# Fitting a minibinder to a hydrophobic patch and a strand edge on transcription-repair-coupling factor

This site posed a twofold chemical problem: a largely hydrophobic patch to be covered by side chains, and an exposed strand edge offering backbone hydrogen bonds. The target was transcription-repair-coupling factor from Gammaproteobacteria, and the binder was a 65-residue miniprotein. No binding was measured; every structure and outcome here was predicted by computation.

Target sequence: MYKRIASVADNEELDELKVELIDRFGLLPDAAKHLLAVSQMKLRGRALKVKKVEAHDKGGYIEFYPDADINPAFLVNLLQAQPTKFAMEGPTKFKFMEALTDRRQRLSYLNNMLDEFEANRLPNS

Starting binder: SAFTFRERLLEAFEEILARLRAMRGSKKARKRYKRMKRMMKKIIKAGEEEEEEEEEEEGDFVITL

Here is the predicted structure of the unmutated complex.
Amino acid sequence: MYKRIASVADNEELDELKVELIDRFGLLPDAAKHLLAVSQMKLRGRALKVKKVEAHDKGGYIEFYPDADINPAFLVNLLQAQPTKFAMEGPTKFKFMEALTDRRQRLSYLNNMLDEFEANRLPNS
Amino acid sequence: SAFTFRERLLEAFEEILARLRAMRGSKKARKRYKRMKRMMKKIIKAGEEEEEEEEEEEGDFVITL
Repeated sequence: MYKRIASVADNEELDELKVELIDRFGLLPDAAKHLLAVSQMKLRGRALKVKKVEAHDKGGYIEFYPDADINPAFLVNLLQAQPTKFAMEGPTKFKFMEALTDRRQRLSYLNNMLDEFEANRLPNS
Repeated sequence: SAFTFRERLLEAFEEILARLRAMRGSKKARKRYKRMKRMMKKIIKAGEEEEEEEEEEEGDFVITL
């Protein structure tokens, strides 16, 4: 089961797996809920060309592929407006500094960051 | 061809630096200008080091919580 959750390839497969698990087991264990949330975040990150995400109790970073689909003006505005919360650690590493003492807080913060990135994709024209 | 993320990021840095320079009468804007300039220089230097140190990374998305 947990290998299947980790191996999900797209949103359709993830949705089908969620339905299957609820139908078979009714109540999902916390570990399964966490893995589903992580798998969903992986799919969102792949769509944005995010290479890596790390989070710990004092912050973390988001690393992009060179062809990332994020509007750089959005990132630079965060860097200049909130210098105690954001920094760049190289050409593709966007660092964030936030007190994130438990795993749920780290996941929620990352999901909010991805929401902002999705809302601020590069315009095509 | 299309600009890379790094090139687009540096262009965005130049734009914000220009705006902050135009506001140089403000102490807050001068502090931001210096910080942003240092950050842009680090990004340029890191890019030069990556070109000298070829890194082969396979493209699996990684999450560490």

Binder helices 1 and 2 lay across the patch around target P72, V76, L79, M88 and P91. A short strand in the binder's tail paired with the target edge from K51 to A55. Each round applied one or more swaps to the current lead, the best binder so far. Swaps always refer to binder residues.

## The tail strand and the helix arginines

Round 1 tried R8Q+E57D+V62Y. Binder R8, in helix 1, had hydrogen-bonded to the target A68 backbone and touched P72 and L122. Binder loop residue E57 had formed a salt bridge with target K51, while binder V62 paired with target K51 and V53 and leaned on K52. On assessment, the binder was predicted to perform like the current lead, which stayed in place. Q8 kept only target P72, D57 lost the salt bridge, and Y62 preserved the strand pairing. The lost polar contacts therefore seemed dispensable in this combination.

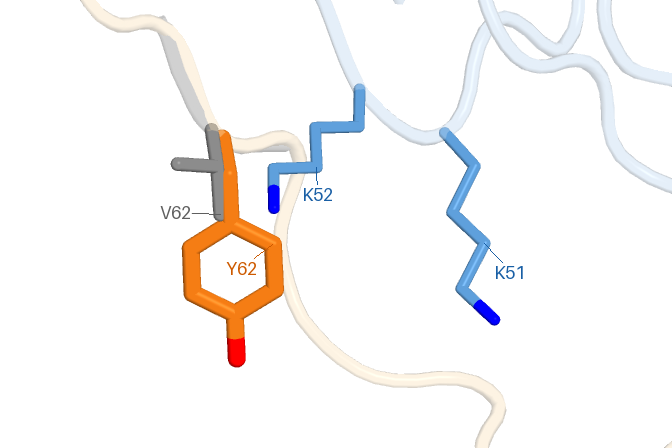
V62Y beside target K51 and K52, with the old side chain gray, the new one orange and target residues blue. Dashes in these pictures mark polar contacts in a single prediction; the discussion ignores those that don't recur across predictions.

Round 2 tried R32W+G59I+L65W. Binder R32, in helix 2, had hydrogen-bonded to target Q80. In the tail, the G59 backbone had bonded to target Y65, and L65 had rested against target L107. Under these swaps, predicted affinity went down. The variant could not be placed reliably, so contacts offered no explanation, although added bulk was a plausible cause.

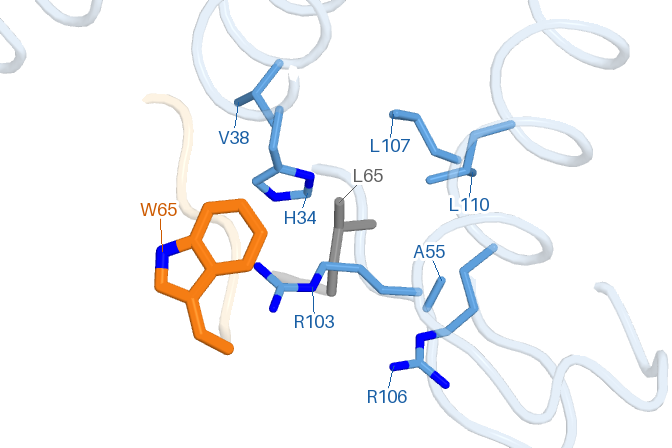
L65W, laid onto the earlier design's pose, near target V38, R106, L107 and L110.

Round 3 combined R8K+R32W+F61P. The arginines had bonded to target A68 and Q80, respectively, while binder F61, just before the strand, nestled among target K42, G45 and V50 through V53. The variant's modelled affinity probably sank below the current lead's. No dependable binding geometry emerged. Proline removes both the aromatic ring and a backbone NH, which may have loosened the tail, but its effect was not isolated.

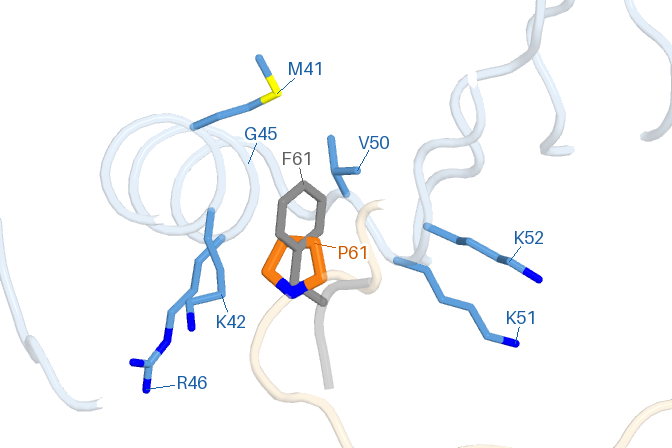
F61P among target K42, G45, V50, K51 and K52.

## The margins of the interface

Round 4 tried T4S+I16A. Binder T4, ahead of helix 1, had only grazed target P66, and I16, within that helix, had touched target V76. The pair was noted as leaving predicted affinity as it was, and was not kept. S4 still grazed target P66, while A16 just brushed target V76 and Q80. A large side chain at position 16 appeared unnecessary.

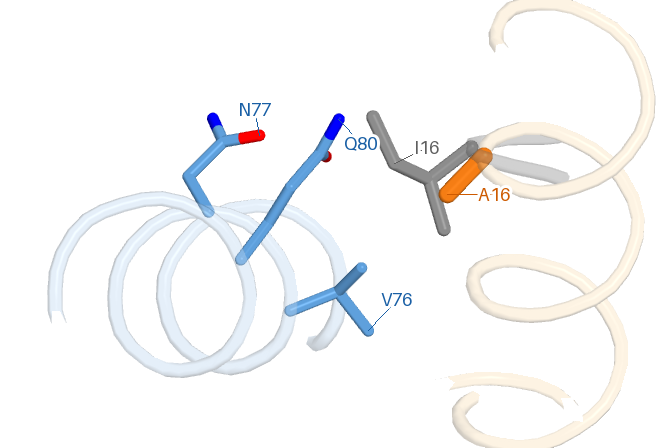
I16A near target V76, N77 and Q80.

Round 5 tried T4I+R35D+L65I. Binder T4 had skimmed target P66, and binder L65 had met target L107. R35, in helix 2, had bonded to the target Q80 backbone and lain against P83. With these swaps included, the binder was expected to track the current lead closely, so the lead stood. I4 and D35 made no lasting contact, whereas I65 reached target R106, L107 and L110. Gains and losses may have cancelled, or each may have mattered little.

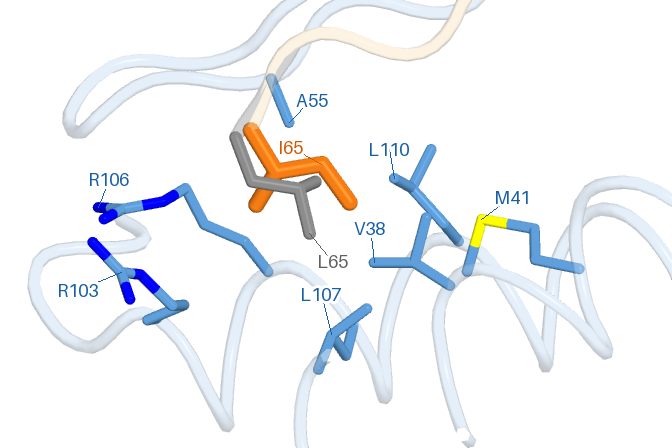
L65I near target M41, R106, L107 and L110.

## Helix 1 together with the tail

Round 6 tried R8W+L9F+T64N. Binder R8 and L9 had both touched target P72, with R8 also bonding to target A68. Binder T64 had paired with the target V53 and A55 backbones and touched E54. The predicted binding verdict was much worsened. The model gave no trustworthy arrangement. Neighbouring aromatic rings may have crowded helix 1, though the strand swap could not be excluded.

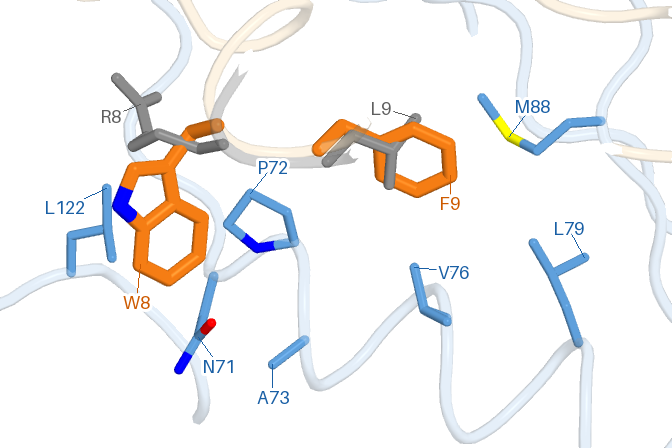
L9F and R8W near target P72, V76, L79, M88 and L122.

Round 7 tried F5H+R8Y. Binder F5 had sat among target F64, P66, A68, L75 and T92, with a backbone bond to P66, close to the link between binder R8 and target A68. Once assessed, this binder was predicted to underperform the current lead. Its position was uncertain. A more polar ring in a greasy setting, or tyrosine's bulk, could have been responsible.

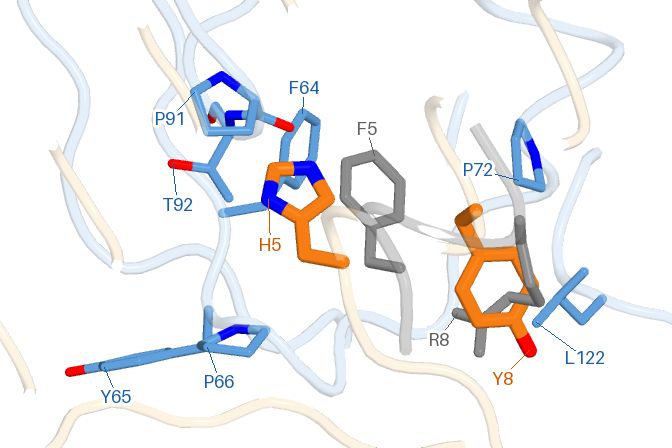
F5H and R8Y, laid onto the earlier design's pose, near target F64, P66, P72 and L122.

Round 8 tried R8F+L9V+T64L, again changing the helix residues against target P72 and the strand residue beside target E54. Under this combination, computed affinity fell. No reliable contacts could be read. Valine is shorter than leucine and less favourable in a helix, which offered one possible reason among these simultaneous changes.

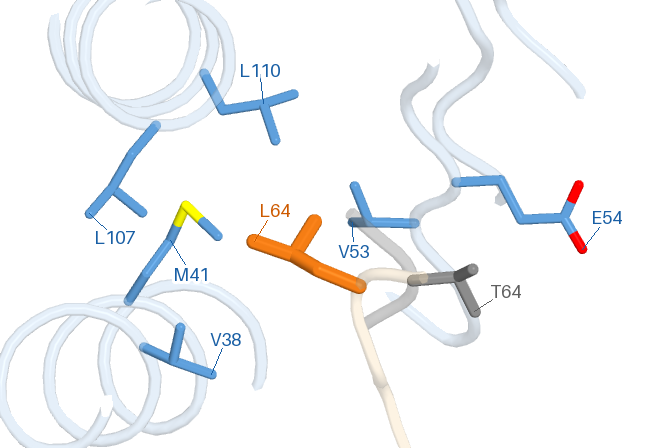
T64L near target V53, E54, L107 and L110.

Round 9 tried L9N+F61I+I63F. Binder L9 had touched target P72, F61 had occupied the recess by target G45, and I63 had lain against target V38, M41 and K42. The variant's predicted affinity probably dropped below the current lead's. The complex was too uncertain to interpret. Each swap altered the polarity or shape of a hydrophobic contact, so any could have contributed.

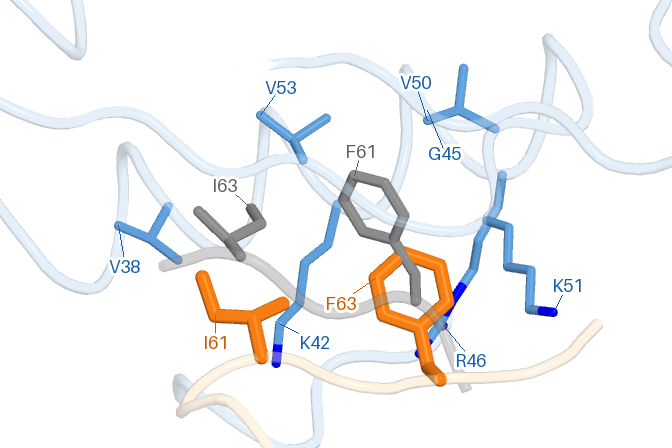
F61I and I63F, laid onto the earlier design's pose, near target V38, K42, G45 and V53.

## The hydrophobic face of the two helices

Round 10 tried M39I alone. Binder M39, in helix 2, had contacted target L79 and M88. The swap was noted as improving predicted affinity, and the variant became the current lead. I39 retained only target M88, but binder F5 gained target I70 and P72, and binder R35 moved its hydrogen bond from the target Q80 backbone to that of P83. The compact, less flexible side chain may have let both helices settle more favourably.

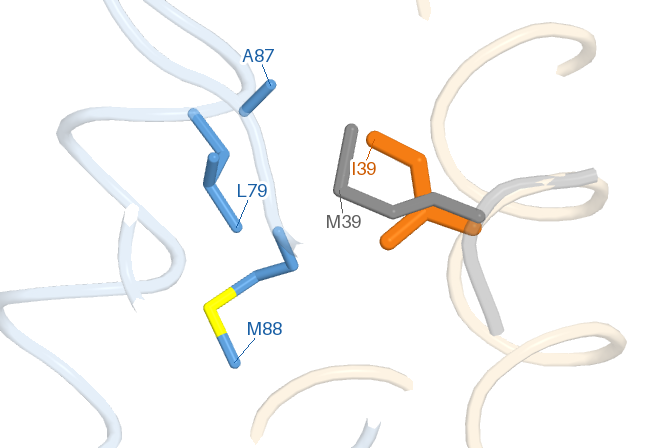
M39I beside target L79, A87 and M88.

Round 11 tried F13I on that new lead. Binder F13, in helix 1, had covered target V76 and L79. As long as this swap was present, the binder was expected to fall far short of the current lead. No credible placement was found. Because isoleucine is also hydrophobic, the loss suggested that the ring's reach or flat shape mattered.

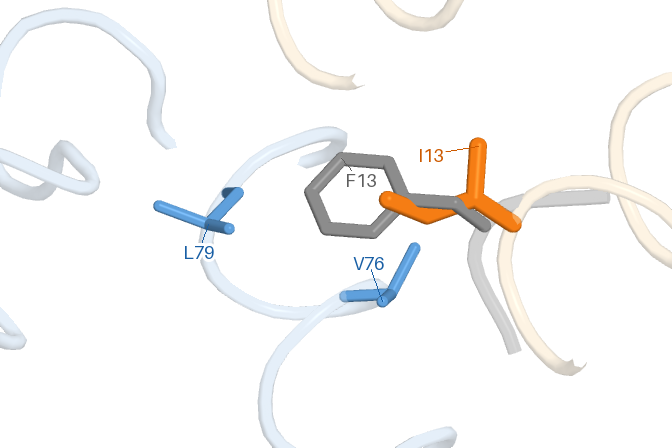
F13I facing target V76 and L79.

Round 12 isolated L9F, at the binder leucine that had touched target P72. The computed verdict on binding was sharply worsened. The binding geometry was unresolved, but the position probably lacked room for a ring. This swap could have explained much of round 6. Valine and asparagine had also appeared here in losing combinations, consistent with a specific fit for leucine.

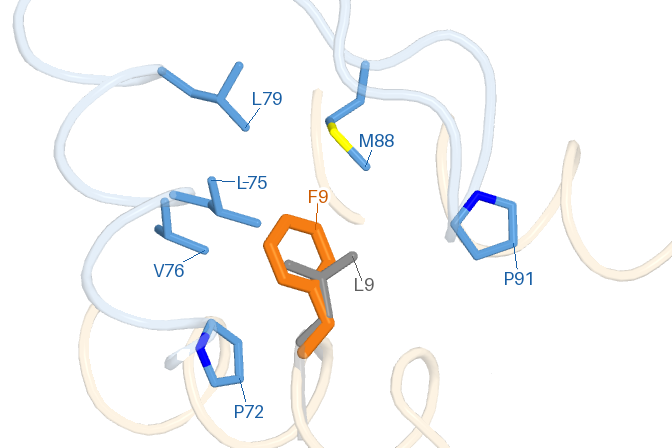
L9F among target P72, L75, V76, L79, M88 and P91.

Round 13 tried M36L+K45A, both in helix 2. Binder M36 had lain against target V76, L79 and Q80, while K45 had no persistent target partner. On assessment, the binder was predicted to outperform the current lead, and both swaps were carried forward. L36 kept the same neighbours. Binder R8 gained a bond to the target I70 backbone and I16 reached target N77, while some contacts lapsed, including binder I43 with target M88. Leucine may have fitted more snugly, or alanine may have steadied the helix; the two were not separated.

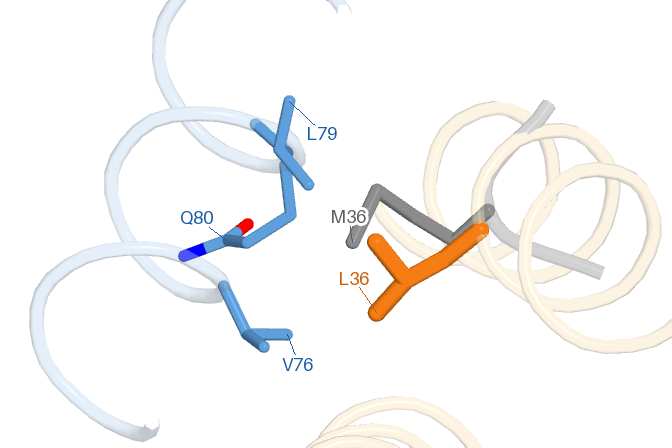
M36L against target V76, L79 and Q80.

Round 14 tried I43L. Binder I43, farther along helix 2, had rested on the target loop at G90 and P91. Under this swap, modelled affinity declined. L43 touched the same residues, but binder R32 and R35 lost bonds to the target Q80 and L79 backbones, respectively, and I16 lost target N77. Moving the side-chain branch may have nudged the whole helix.

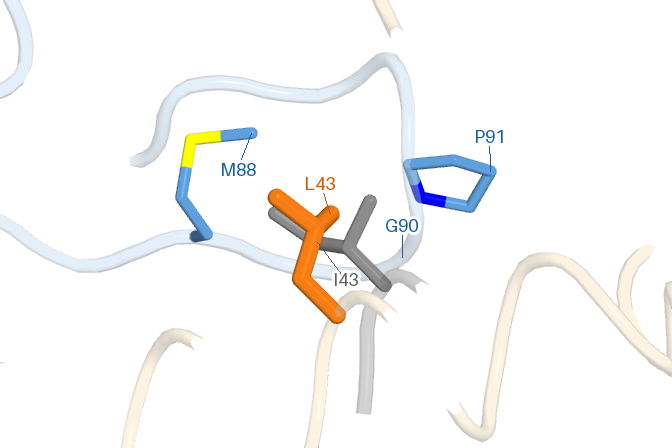
I43L beside target M88, G90 and P91.

## The rim of the helical patch

Round 15 tried F5L+I16A+R35H. In the current lead, binder F5 touched target F64, A68, I70 and L75, and I16 touched target A73, V76 and N77. Binder R35 bonded to the target backbone at L79, P83 and F86. The variant's predicted affinity probably rose above the current lead's, and it took over as lead.

L5 kept target F64 and the backbone bond to P66, A16 only grazed target V76, and H35 rested on target P83. Meanwhile, binder L9 gained target L75, and I39 gained target L79. Smaller rim residues may have let the central side chains sit closer, although no single swap could be credited.

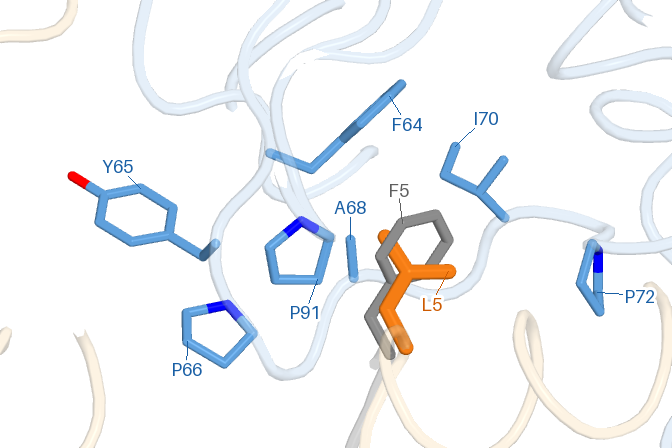
F5L near target F64, P66, A68, I70 and P72.

Round 16 tried T4S+H35R+I43L. Binder T4 had skimmed target P66, H35 had touched target P83, and I43 had touched target P91. The set was noted as weakening predicted affinity. R35 bonded to the target Q80 backbone and L43 met target G90 and P91, but binder L36 lost target L79. I43L was the likeliest cause, having been unfavourable alone in round 14.

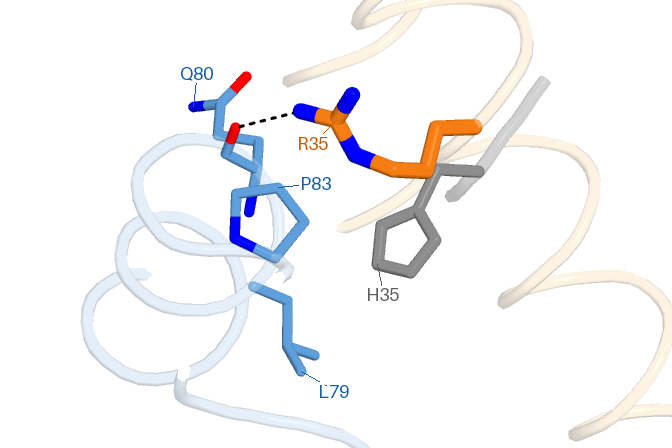
H35R near target L79, Q80 and P83.

## Side chains along the strand edge

Round 17 tried K42M+V62D. Binder K42, in helix 2, had made no stable target contact, while V62 had touched target K52 and paired with V53. With both swaps included, the binder was expected to stay close to the current lead, which was retained. M42 merely brushed target M88. D62 kept valine's contacts and added a backbone bond to target K51. As with tyrosine earlier, the pairing survived, suggesting that the backbone mattered most here.

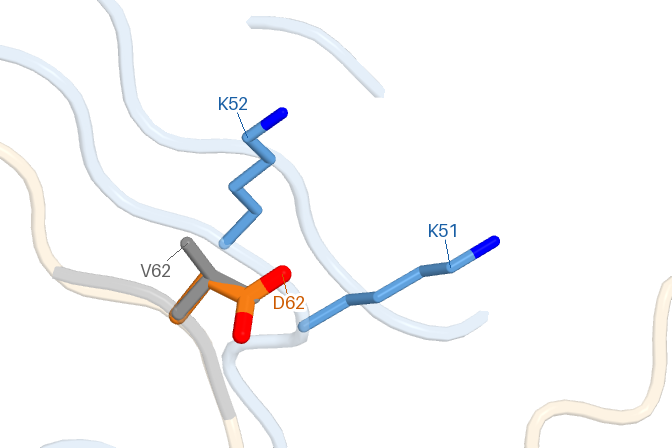
V62D beside target K51 and K52.

Round 18 tried T64D. Binder T64 had paired with target V53 and A55 and leaned against E54. The predicted binding verdict was steady, and the swap was not adopted. D64 kept only the backbone bond to target A55. The lost contacts did not explain the level result; perhaps they had contributed little.

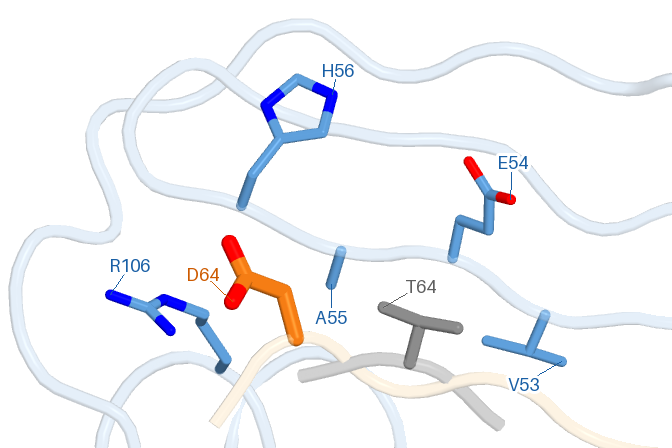
T64D near target V53, E54, A55, H56 and R106.

## The whole interface

The best design was the lead from round 15, carrying F5L+I16A+R35H+M36L+M39I+K45A. It was predicted to bind far better than the starting design, with moderate confidence in its modelled interface.

Final binder: SAFTLRERLLEAFEEALARLRAMRGSKKARKRYKHLKRIMKKIIAAGEEEEEEEEEEEGDFVITL

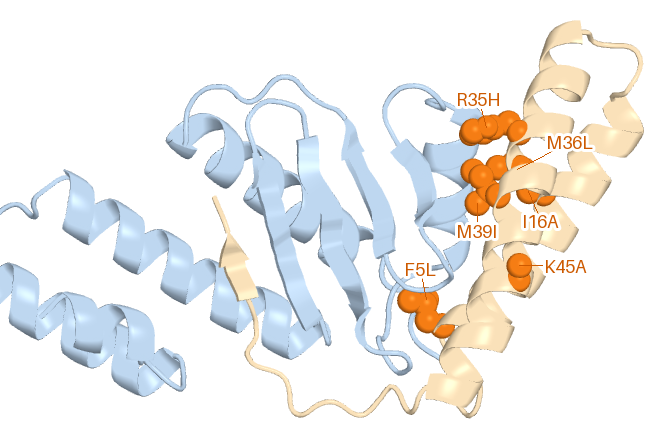
The final complex, with the target pale blue, the binder pale orange and side chains that differ from the start as orange spheres.

The predictions favoured closely fitted hydrophobic side chains on the binder's helices. Single swaps gave the clearest evidence: leucine at 9 against target P72 and L75, phenylalanine at 13 over target V76 and L79, isoleucine at 39 against target L79 and M88, and isoleucine at 43 on target P91. Leucines at 5 and 36, alanines at 16 and 45, and histidine at 35 were favoured only as parts of combinations. Binder R8 supplied bonds to the target backbone and a salt bridge with target D69, and binder R32 bonded to target Q80, though neither arginine was tested alone.

In the tail, the favoured designs kept backbone pairing with target V53 and A55, with hydrophobic binder F61 near target G45 and binder I63 against target M41 and K42. Position 62 accepted varied side chains and position 64 accepted aspartate, but added negative charge brought no evident predicted gain.

The changes to avoid, by these predictions, were L9F, F13I and I43L, each of which preserved hydrophobicity while altering shape. Aromatic residues at binder positions 8 and 32, and replacements for F61, also warranted caution, although they were only seen alongside other swaps.